Side chain replacements in a minibinder against a DUF1599 protein

A cysteine, small and fairly hydrophobic, sits among the leucines and isoleucines of this helical site, with charged residues around the rim. The target is a DUF1599 domain-containing protein from Prevotellaceae, possibly just one domain of it. All structures and binding effects here are computed, so however plausible they look, none has been measured.

Target sequence: MCSIFSDFKETPIKKESEKSDADRFVDITDKMIDTYKRKNHDYGNAFSEMYDELGINYGYGKIREEVNRIKTLKDNEAQVANEPLEDALLDCANYCILTLMEYQKRKEHGAD

Starting binder, 64 residues: DNNDSDKELKLIIIAILYAIINMVPDDSKKNKKIVKEAKDLIKKAPDMSLDELIDGLSEIIDKL

Here is the predicted structure of the unmutated complex.
């Protein structure tokens, strides 16, 4: 197999074996944004509306639902490809960010 | 947890743990413990398998 260098290597040319954690984080956030746009397109402001009614516990509930899905997929991992597990993790991460956004918005505006 | 796919999935879990730390009010003994456990799990994550990290995340989420 080819040797891998990150900076100045013509002799061993590699691309993804030197992918930094920062590059991986960008890839993850791109996927999260894509998932958010698809769900926002389909459901509008449903998360914000439910959060207004139920508070942070609505966010926690959505996060728990996704963690339960992650556990189920993990227990069947030998029979299932990683794509469904990745989808569940991205959904969980997005519900965390949505919850954080609602929490911070109300904290910054004081009341309302 | 040694392949690129597992590494990416572990980074997603780490991002989830950071979000939890920022959205859990640091105002009670219970919540302080949740935040501490999330921070400790992030520190351990490079040395954990994906399965172990999912189990750790689940334990934290169950306490919310």
């Amino acid at each position: 197999m080819c040797s891998i260098f990150s900076d100045f290597k013509e002799t061993p040319i590699k691309k993804e074996s030197e992918k930094s954690d920062a590059d991986r984080f960008v890839d993850i956030t791109d996927k999260m944004i894509d998932t958010y746009k698809r769900k926002n397109h389909d459901y509008g402001n449903a998360f914000s509306e439910m959060y207004d009614e139920l508070g942070i516990n609505y966010g926690y509930g959505k996060i728990r639902e996704e963690v339960n899905r992650i556990k189920t997929l993990k227990d069947n991992e030998a029979q299932v490809a990683n794509e469904p597990l990745e989808d569940a993790l991205l959904d969980c991460a997005n519900y965390c960010i949505l919850t954080l956004m609602e929490y911070q918005k109300r904290k910054e505006h004081g009341a309302d | 947890d040694n392949n690129d796919s597992d590494k990416e999935l572990k980074l997603i879990i780490i991002a989830i743990l950071y979000a939890i730390i920022n959205m859990v009010p640091d105002d009670s003994k219970k919540n302080k413990k949740i935040v501490k456990e999330a921070k400790d799990l992030i520190k351990k994550a490079p040395d954990m398998s994906l399965d172990e990290l999912i189990d750790g995340l689940s334990e934290i989420i169950d306490k919310l």

The binder meets the target mainly through its first and third helices, and the first passes over that cysteine, Cys96. Every replacement is in the binder. Each mutant is built on and compared with the working design, meaning the best so far.

1. p.Ile12Asn+p.Asp62Ser. Ile12, in the first helix, rests against target Ile28, Leu89 and Leu90, while Asp62, in the third, only grazes target Arg64. Predicted affinity falls sharply, and the binder cannot be placed reliably. A polar amide among three hydrocarbon side chains is the likelier culprit, though this pair cannot separate the two effects.

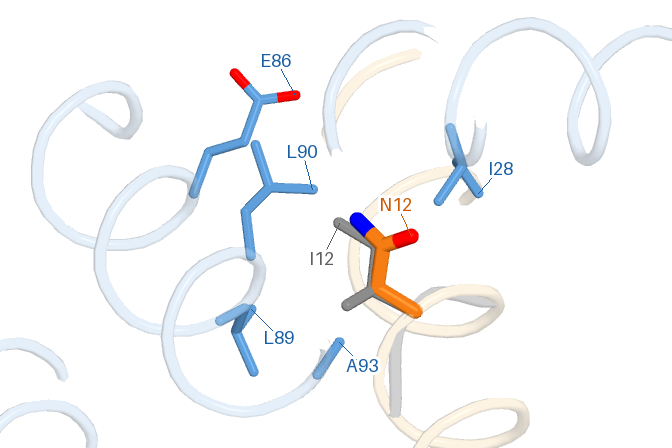
p.Ile12Asn laid onto the earlier pose near target Ile28, Leu89 and Leu90, with the old side chain gray, the new one orange and target residues blue. Here and below, any dashes link polar atoms that lie close in one sampled model; only those that persist from model to model count as bonds in the text.

2. p.Leu64Tyr. The binder's last residue, in a loop, lies against target Tyr60. The result is a large predicted loss, with no dependable model of the complex. Tyrosine may be too bulky or rigid here, but there are no trustworthy contacts to check that against.

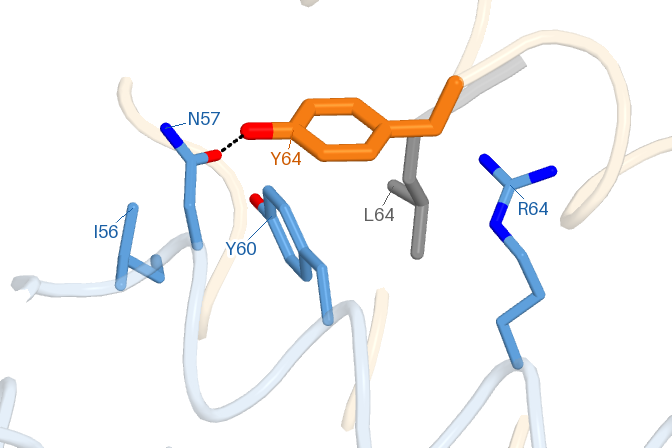
p.Leu64Tyr beside target Ile56, Tyr60 and Arg64.

3. p.Leu64Asn. The same leucine on target Tyr60 becomes a polar residue of similar size. Predicted binding is greatly reduced, and the pose is again uncertain. Since both a ring and an amide fare badly, I infer that leucine's shape and nonpolar surface matter together, even at the end of the chain.

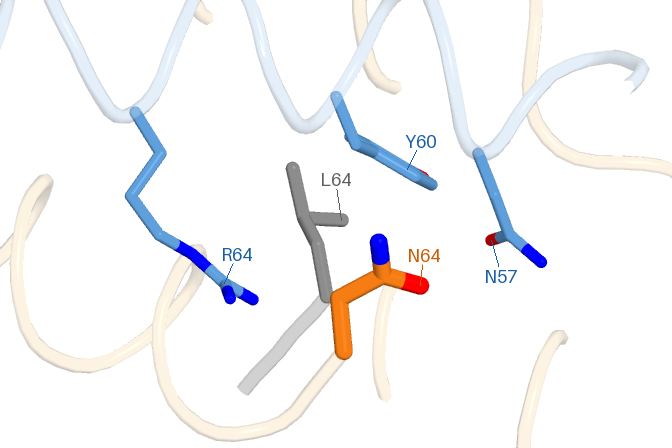
p.Leu64Asn beside target Asn57, Tyr60 and Arg64.

4. p.Leu11Ser+p.Ile54Ala. Leu11, in the first helix, touches target Arg24 and Ile28; Ile54, in the third, touches target Ile70, Lys74 and Leu85. The pair is predicted to be very harmful, and no convincing pose emerges. Shrinking both probably strips hydrophobic contact from both helices, in shares we cannot tell apart.

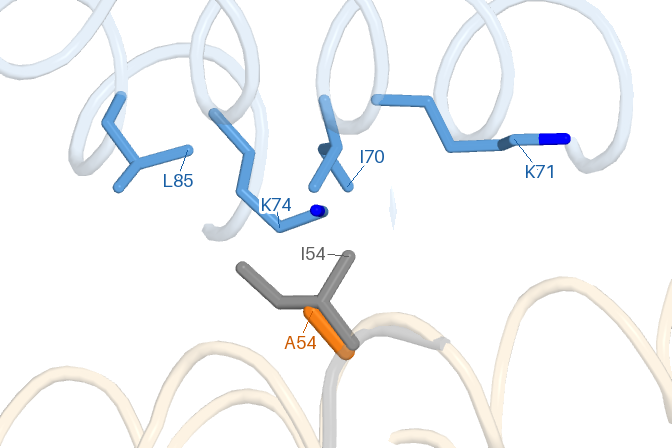
p.Ile54Ala laid onto the earlier pose near target Ile70, Lys74 and Leu85.

5. p.Glu8Lys. Glu8, in the first helix, touches target Ile28 and forms a salt bridge with Lys31, but also sits near the like-charged Glu86. Predicted affinity falls. Lysine reverses the arrangement, pairing with Glu86 while approaching Lys31, and the Ile28 contact disappears. Each version has one attraction and one repulsion, so the lost packing or a poorer salt bridge may tip the balance.

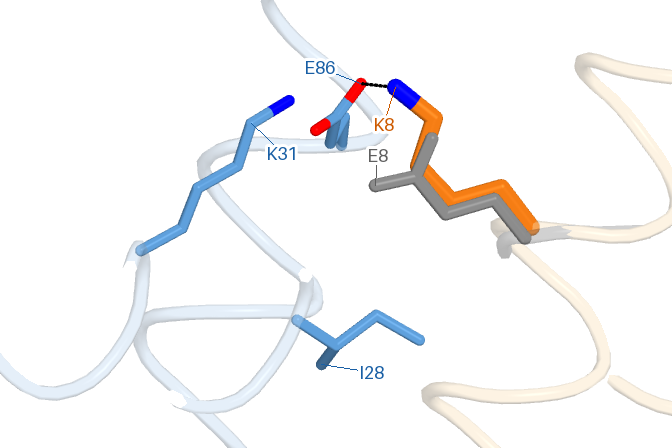
p.Glu8Lys among target Ile28, Lys31 and Glu86.

6. p.Ala19Val+p.Val24His. Ala19, in the first helix, hardly reaches target Cys96 and Ile97, and Val24, in the following loop, just brushes target Tyr60. Predicted binding is essentially unchanged. Val19 now meets Cys96, Ile97 and Leu100, and His24 lies against Tyr60 and hydrogen bonds to it, while binder Met23 loses target Ile63. Gains and losses may cancel, and neither replacement is kept.

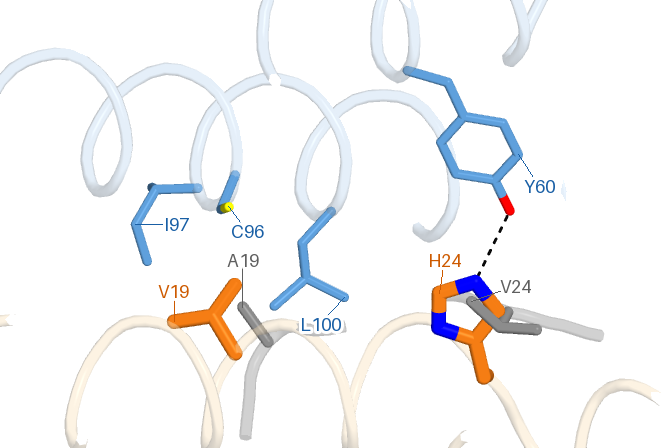
p.Ala19Val+p.Val24His with target Tyr60, Cys96, Ile97 and Leu100.

7. p.Ile12Asn+p.Asn22Ser. Ile12 sits against target Ile28, Leu89 and Leu90, and Asn22, farther along the first helix, touches target Leu100. There is a steep predicted loss and no reliable placement. The replacement shared with mutant 1 adds to the suspicion that this patch dislikes asparagine, although it has not been tested alone.

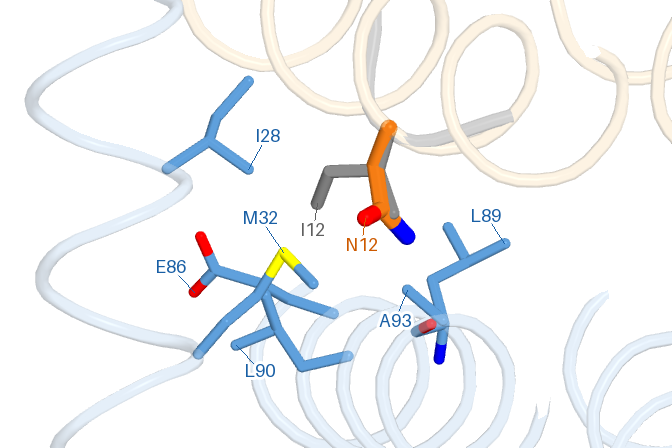
p.Ile12Asn laid onto the earlier pose among target Ile28, Met32, Leu89 and Leu90.

8. p.Leu9Tyr. Leu9, in the first helix, contacts target Leu85, Glu86 and Leu89. Predicted affinity rises, and this becomes the working design. Tyrosine keeps the same neighbors, plausibly covering them more broadly, with a hydroxyl that suits the partly polar surroundings. Elsewhere, binder Ile16 picks up target Cys96 and binder Met23 picks up target Tyr103, while binder Asn22 leaves target Leu100, so a small shift in seating may contribute.

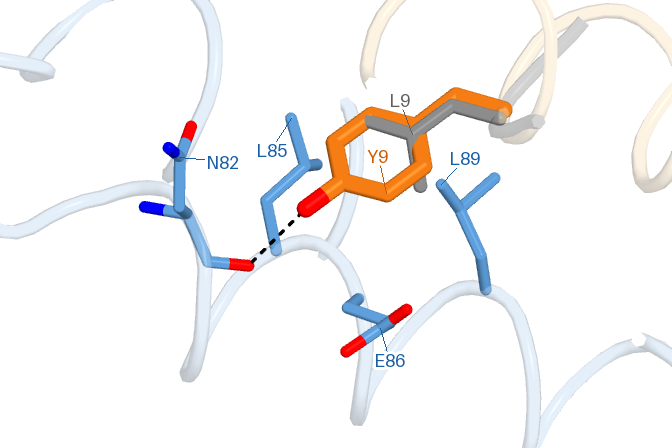
p.Leu9Tyr against target Asn82, Leu85, Glu86 and Leu89.

9. p.Ile16Leu. Ile16, in the first helix, lies on target Cys92, Ala93 and Cys96. Predicted binding is severely reduced, and the complex is no longer modelled with confidence. The two side chains are isomers, which points to shape. These small target residues may allow a close fit that depends on isoleucine branching next to the backbone.

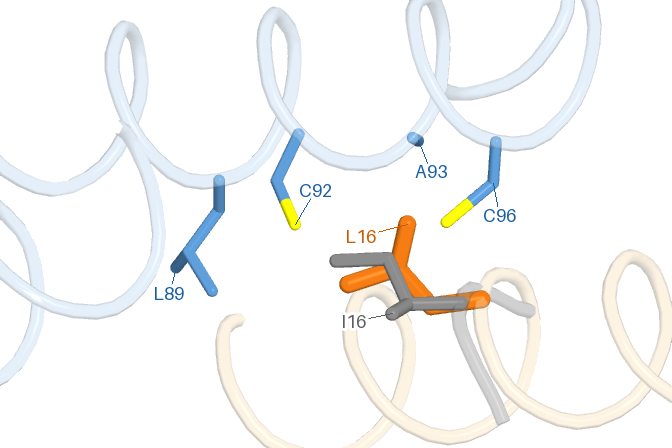
p.Ile16Leu over target Cys92, Ala93 and Cys96.

10. p.Pro25Phe. Pro25, in the loop after the first helix, touches target Tyr103. The replacement is predicted to be strongly harmful. Phenylalanine still meets Tyr103, but binder Met23 no longer does, and target Cys96 trades binder Ile16 for Ala19. Those shifts hardly explain so large an effect; perhaps the loop needs proline's restricted backbone.

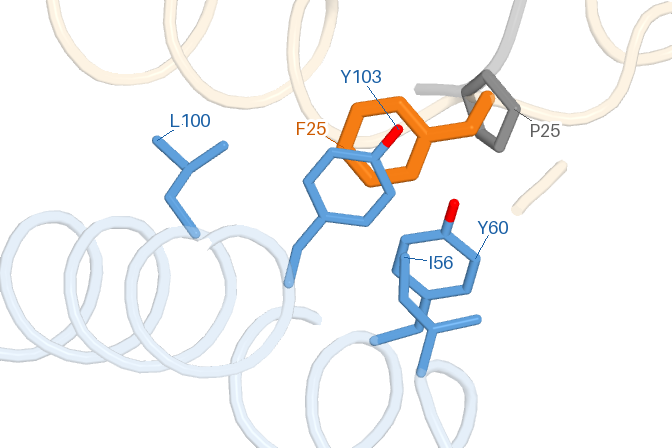
p.Pro25Phe near target Ile56, Leu100 and Tyr103.

11. p.Ile61Leu. Ile61, in the third helix, contacts target Arg64 and Val67, with a backbone hydrogen bond to Arg64. The swap is predicted to be harmless, but offers no clear advantage and is not kept. Leucine preserves those interactions and adds target Ile63. Evidently this spot is less particular about branching than position 16.

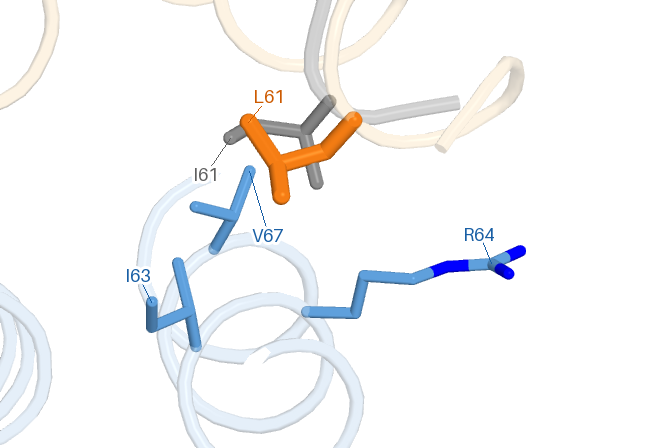
p.Ile61Leu against target Ile63, Arg64 and Val67.

12. p.Ser58Asp. Ser58, in the third helix, leans on target Lys71. Predicted affinity stays about level, so serine remains. Aspartate forms a salt bridge with Lys71 and touches target Val67. The attraction may only just repay the cost of taking the charged groups partly out of water.

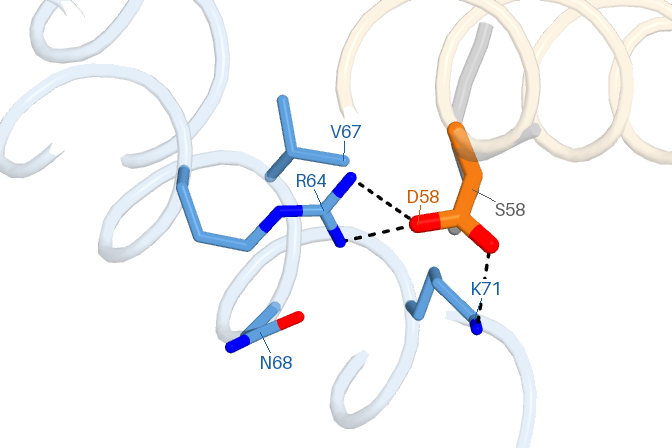
p.Ser58Asp near target Val67, Asn68 and Lys71.

13. p.Ile54Met. In the working design, Ile54 contacts target Ile70, Lys71 and Lys74. This gives a predicted loss. Methionine keeps Ile70 and Lys74 and exchanges Lys71 for Leu85, which does not obviously look worse. A compact, branched side chain may fit better than a flexible one, and that would also be consistent with the alanine in mutant 4.

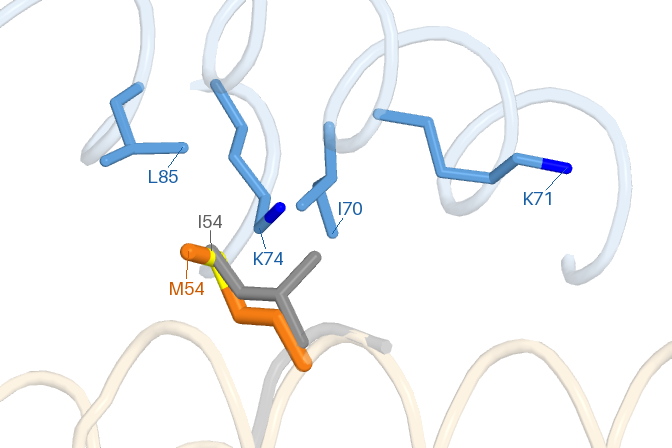
p.Ile54Met among target Ile70, Lys71, Lys74 and Leu85.

14. p.Ser58Ala. The serine against target Lys71 loses its hydroxyl. Predicted binding is about the same, and the working design stands. Alanine only skims target Val67 and Lys71, and binder Met23 loses target Tyr103. With serine, aspartate and alanine all comparable, position 58 seems to contribute little.

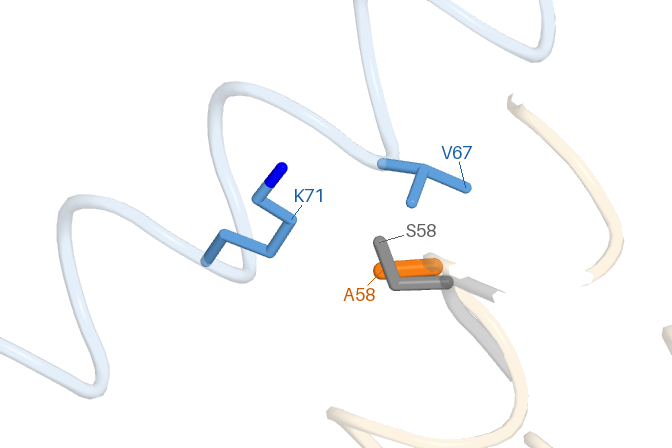
p.Ser58Ala beside target Val67 and Lys71.

15. p.Leu11Met+p.Ala19Ile. Leu11 now contacts target Arg24, Phe25 and Ile28, while Ala19 scarcely reaches target Cys96 and Leu100. Predicted binding is improved, and both replacements enter the working design. Met11 keeps leucine's partners, and Ile19 settles against Cys96, Ile97 and Leu100. Binder Asn22 regains target Leu100, Pro25 reaches target Ile56, and Ser58 hydrogen bonds to target Lys71. In exchange, binder Ile16 loses Cys96, and Met23 loses target Tyr103 and a backbone hydrogen bond to target Tyr60. Filling the space at position 19 is a tempting explanation, but valine reached the same residues in mutant 6 with no net predicted gain, so the credit stays with the pair.

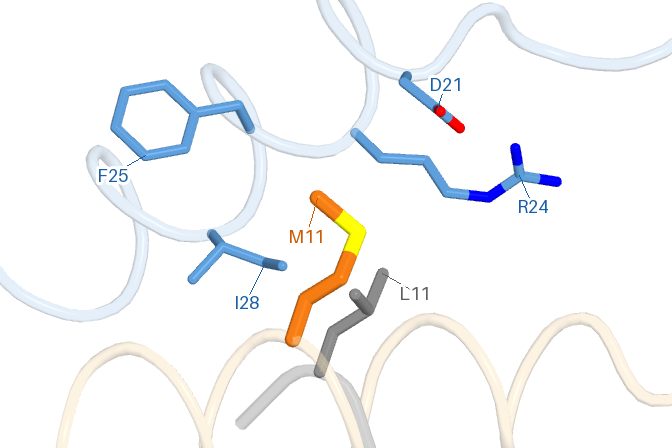
p.Leu11Met against target Arg24, Phe25 and Ile28.

16. p.Ile12Lys. Only the isoleucine against target Ile28, Leu89 and Leu90 changes. Predicted affinity falls a long way, leaving no credible pose. This isolates position 12, and it suggests that the hydrophobic patch accommodates a charge poorly, just as it appears to resist the amide in mutants 1 and 7.

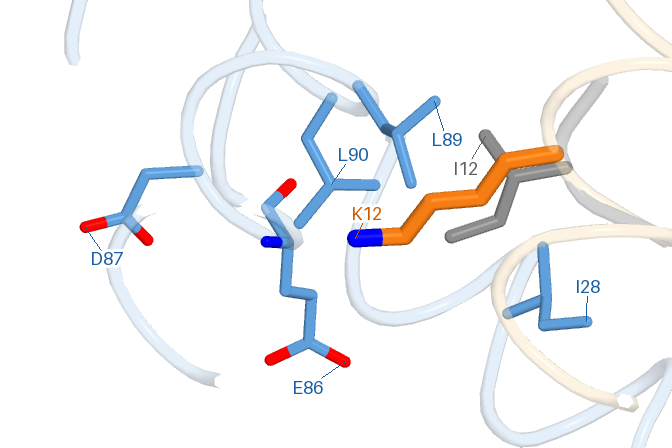
p.Ile12Lys laid onto the earlier pose near target Ile28, Glu86, Leu89 and Leu90.

17. p.Ile12Lys+p.Met23Ile. Ile12 has the same partners, and Met23, at the end of the first helix, spans target Tyr60, Ile63, Cys96, Thr99 and Leu100. A heavy predicted loss follows, with the binder's position unresolved. Lysine alone is enough for such a result, so this says little about isoleucine at position 23.

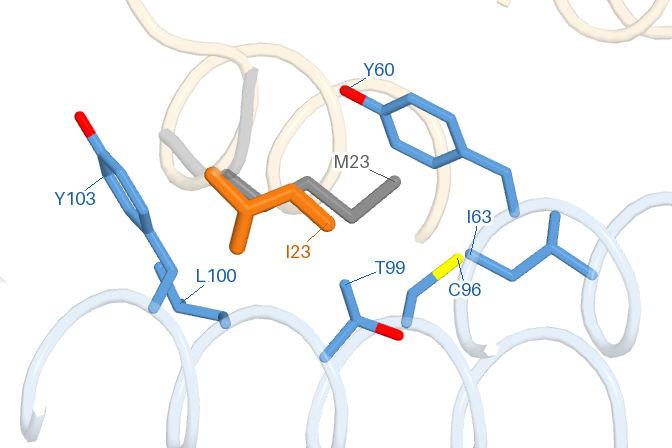
p.Met23Ile laid onto the earlier pose near target Tyr60, Ile63, Cys96 and Leu100.

The best design overall is mutant 15, carrying p.Leu9Tyr+p.Leu11Met+p.Ala19Ile. Its predicted binding is improved over the start, and its interface is modelled with confidence. In that model Tyr9 also hydrogen bonds to the backbone of target Asn82.

Final sequence: DNNDSDKEYKMIIIAILYIIINMVPDDSKKNKKIVKEAKDLIKKAPDMSLDELIDGLSEIIDKL

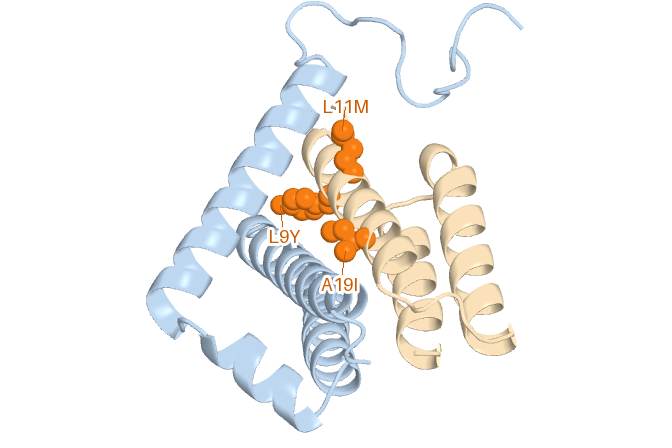
The final complex, with the target pale blue, the binder pale orange and the side chains that differ from the start as orange spheres.

The predictions favor a well-fitted hydrophobic stripe along the binder's first helix. They prefer isoleucine at position 12, against target Ile28, Leu89 and Leu90, and at position 16, over target Cys92 and Ala93. Tyrosine suits position 9, and Met11 with Ile19 is favored as a pair. Met23 contacts a broad patch around target Cys96, though its importance is never tested alone. Beyond that helix, the models favor Pro25 by target Tyr103, Ile54 against target Ile70, and Leu64 on target Tyr60. Position 61 accepts isoleucine or leucine, and position 58 accepts serine, alanine or aspartate.

At the charged rim, binder Glu8 facing target Lys31 is preferred to a lysine. The predictions argue against polar or charged side chains at position 12, leucine at 16, phenylalanine at 25, methionine at 54, and tyrosine or asparagine at 64. An extra salt bridge or hydrogen bond does not by itself promise a predicted gain on this target.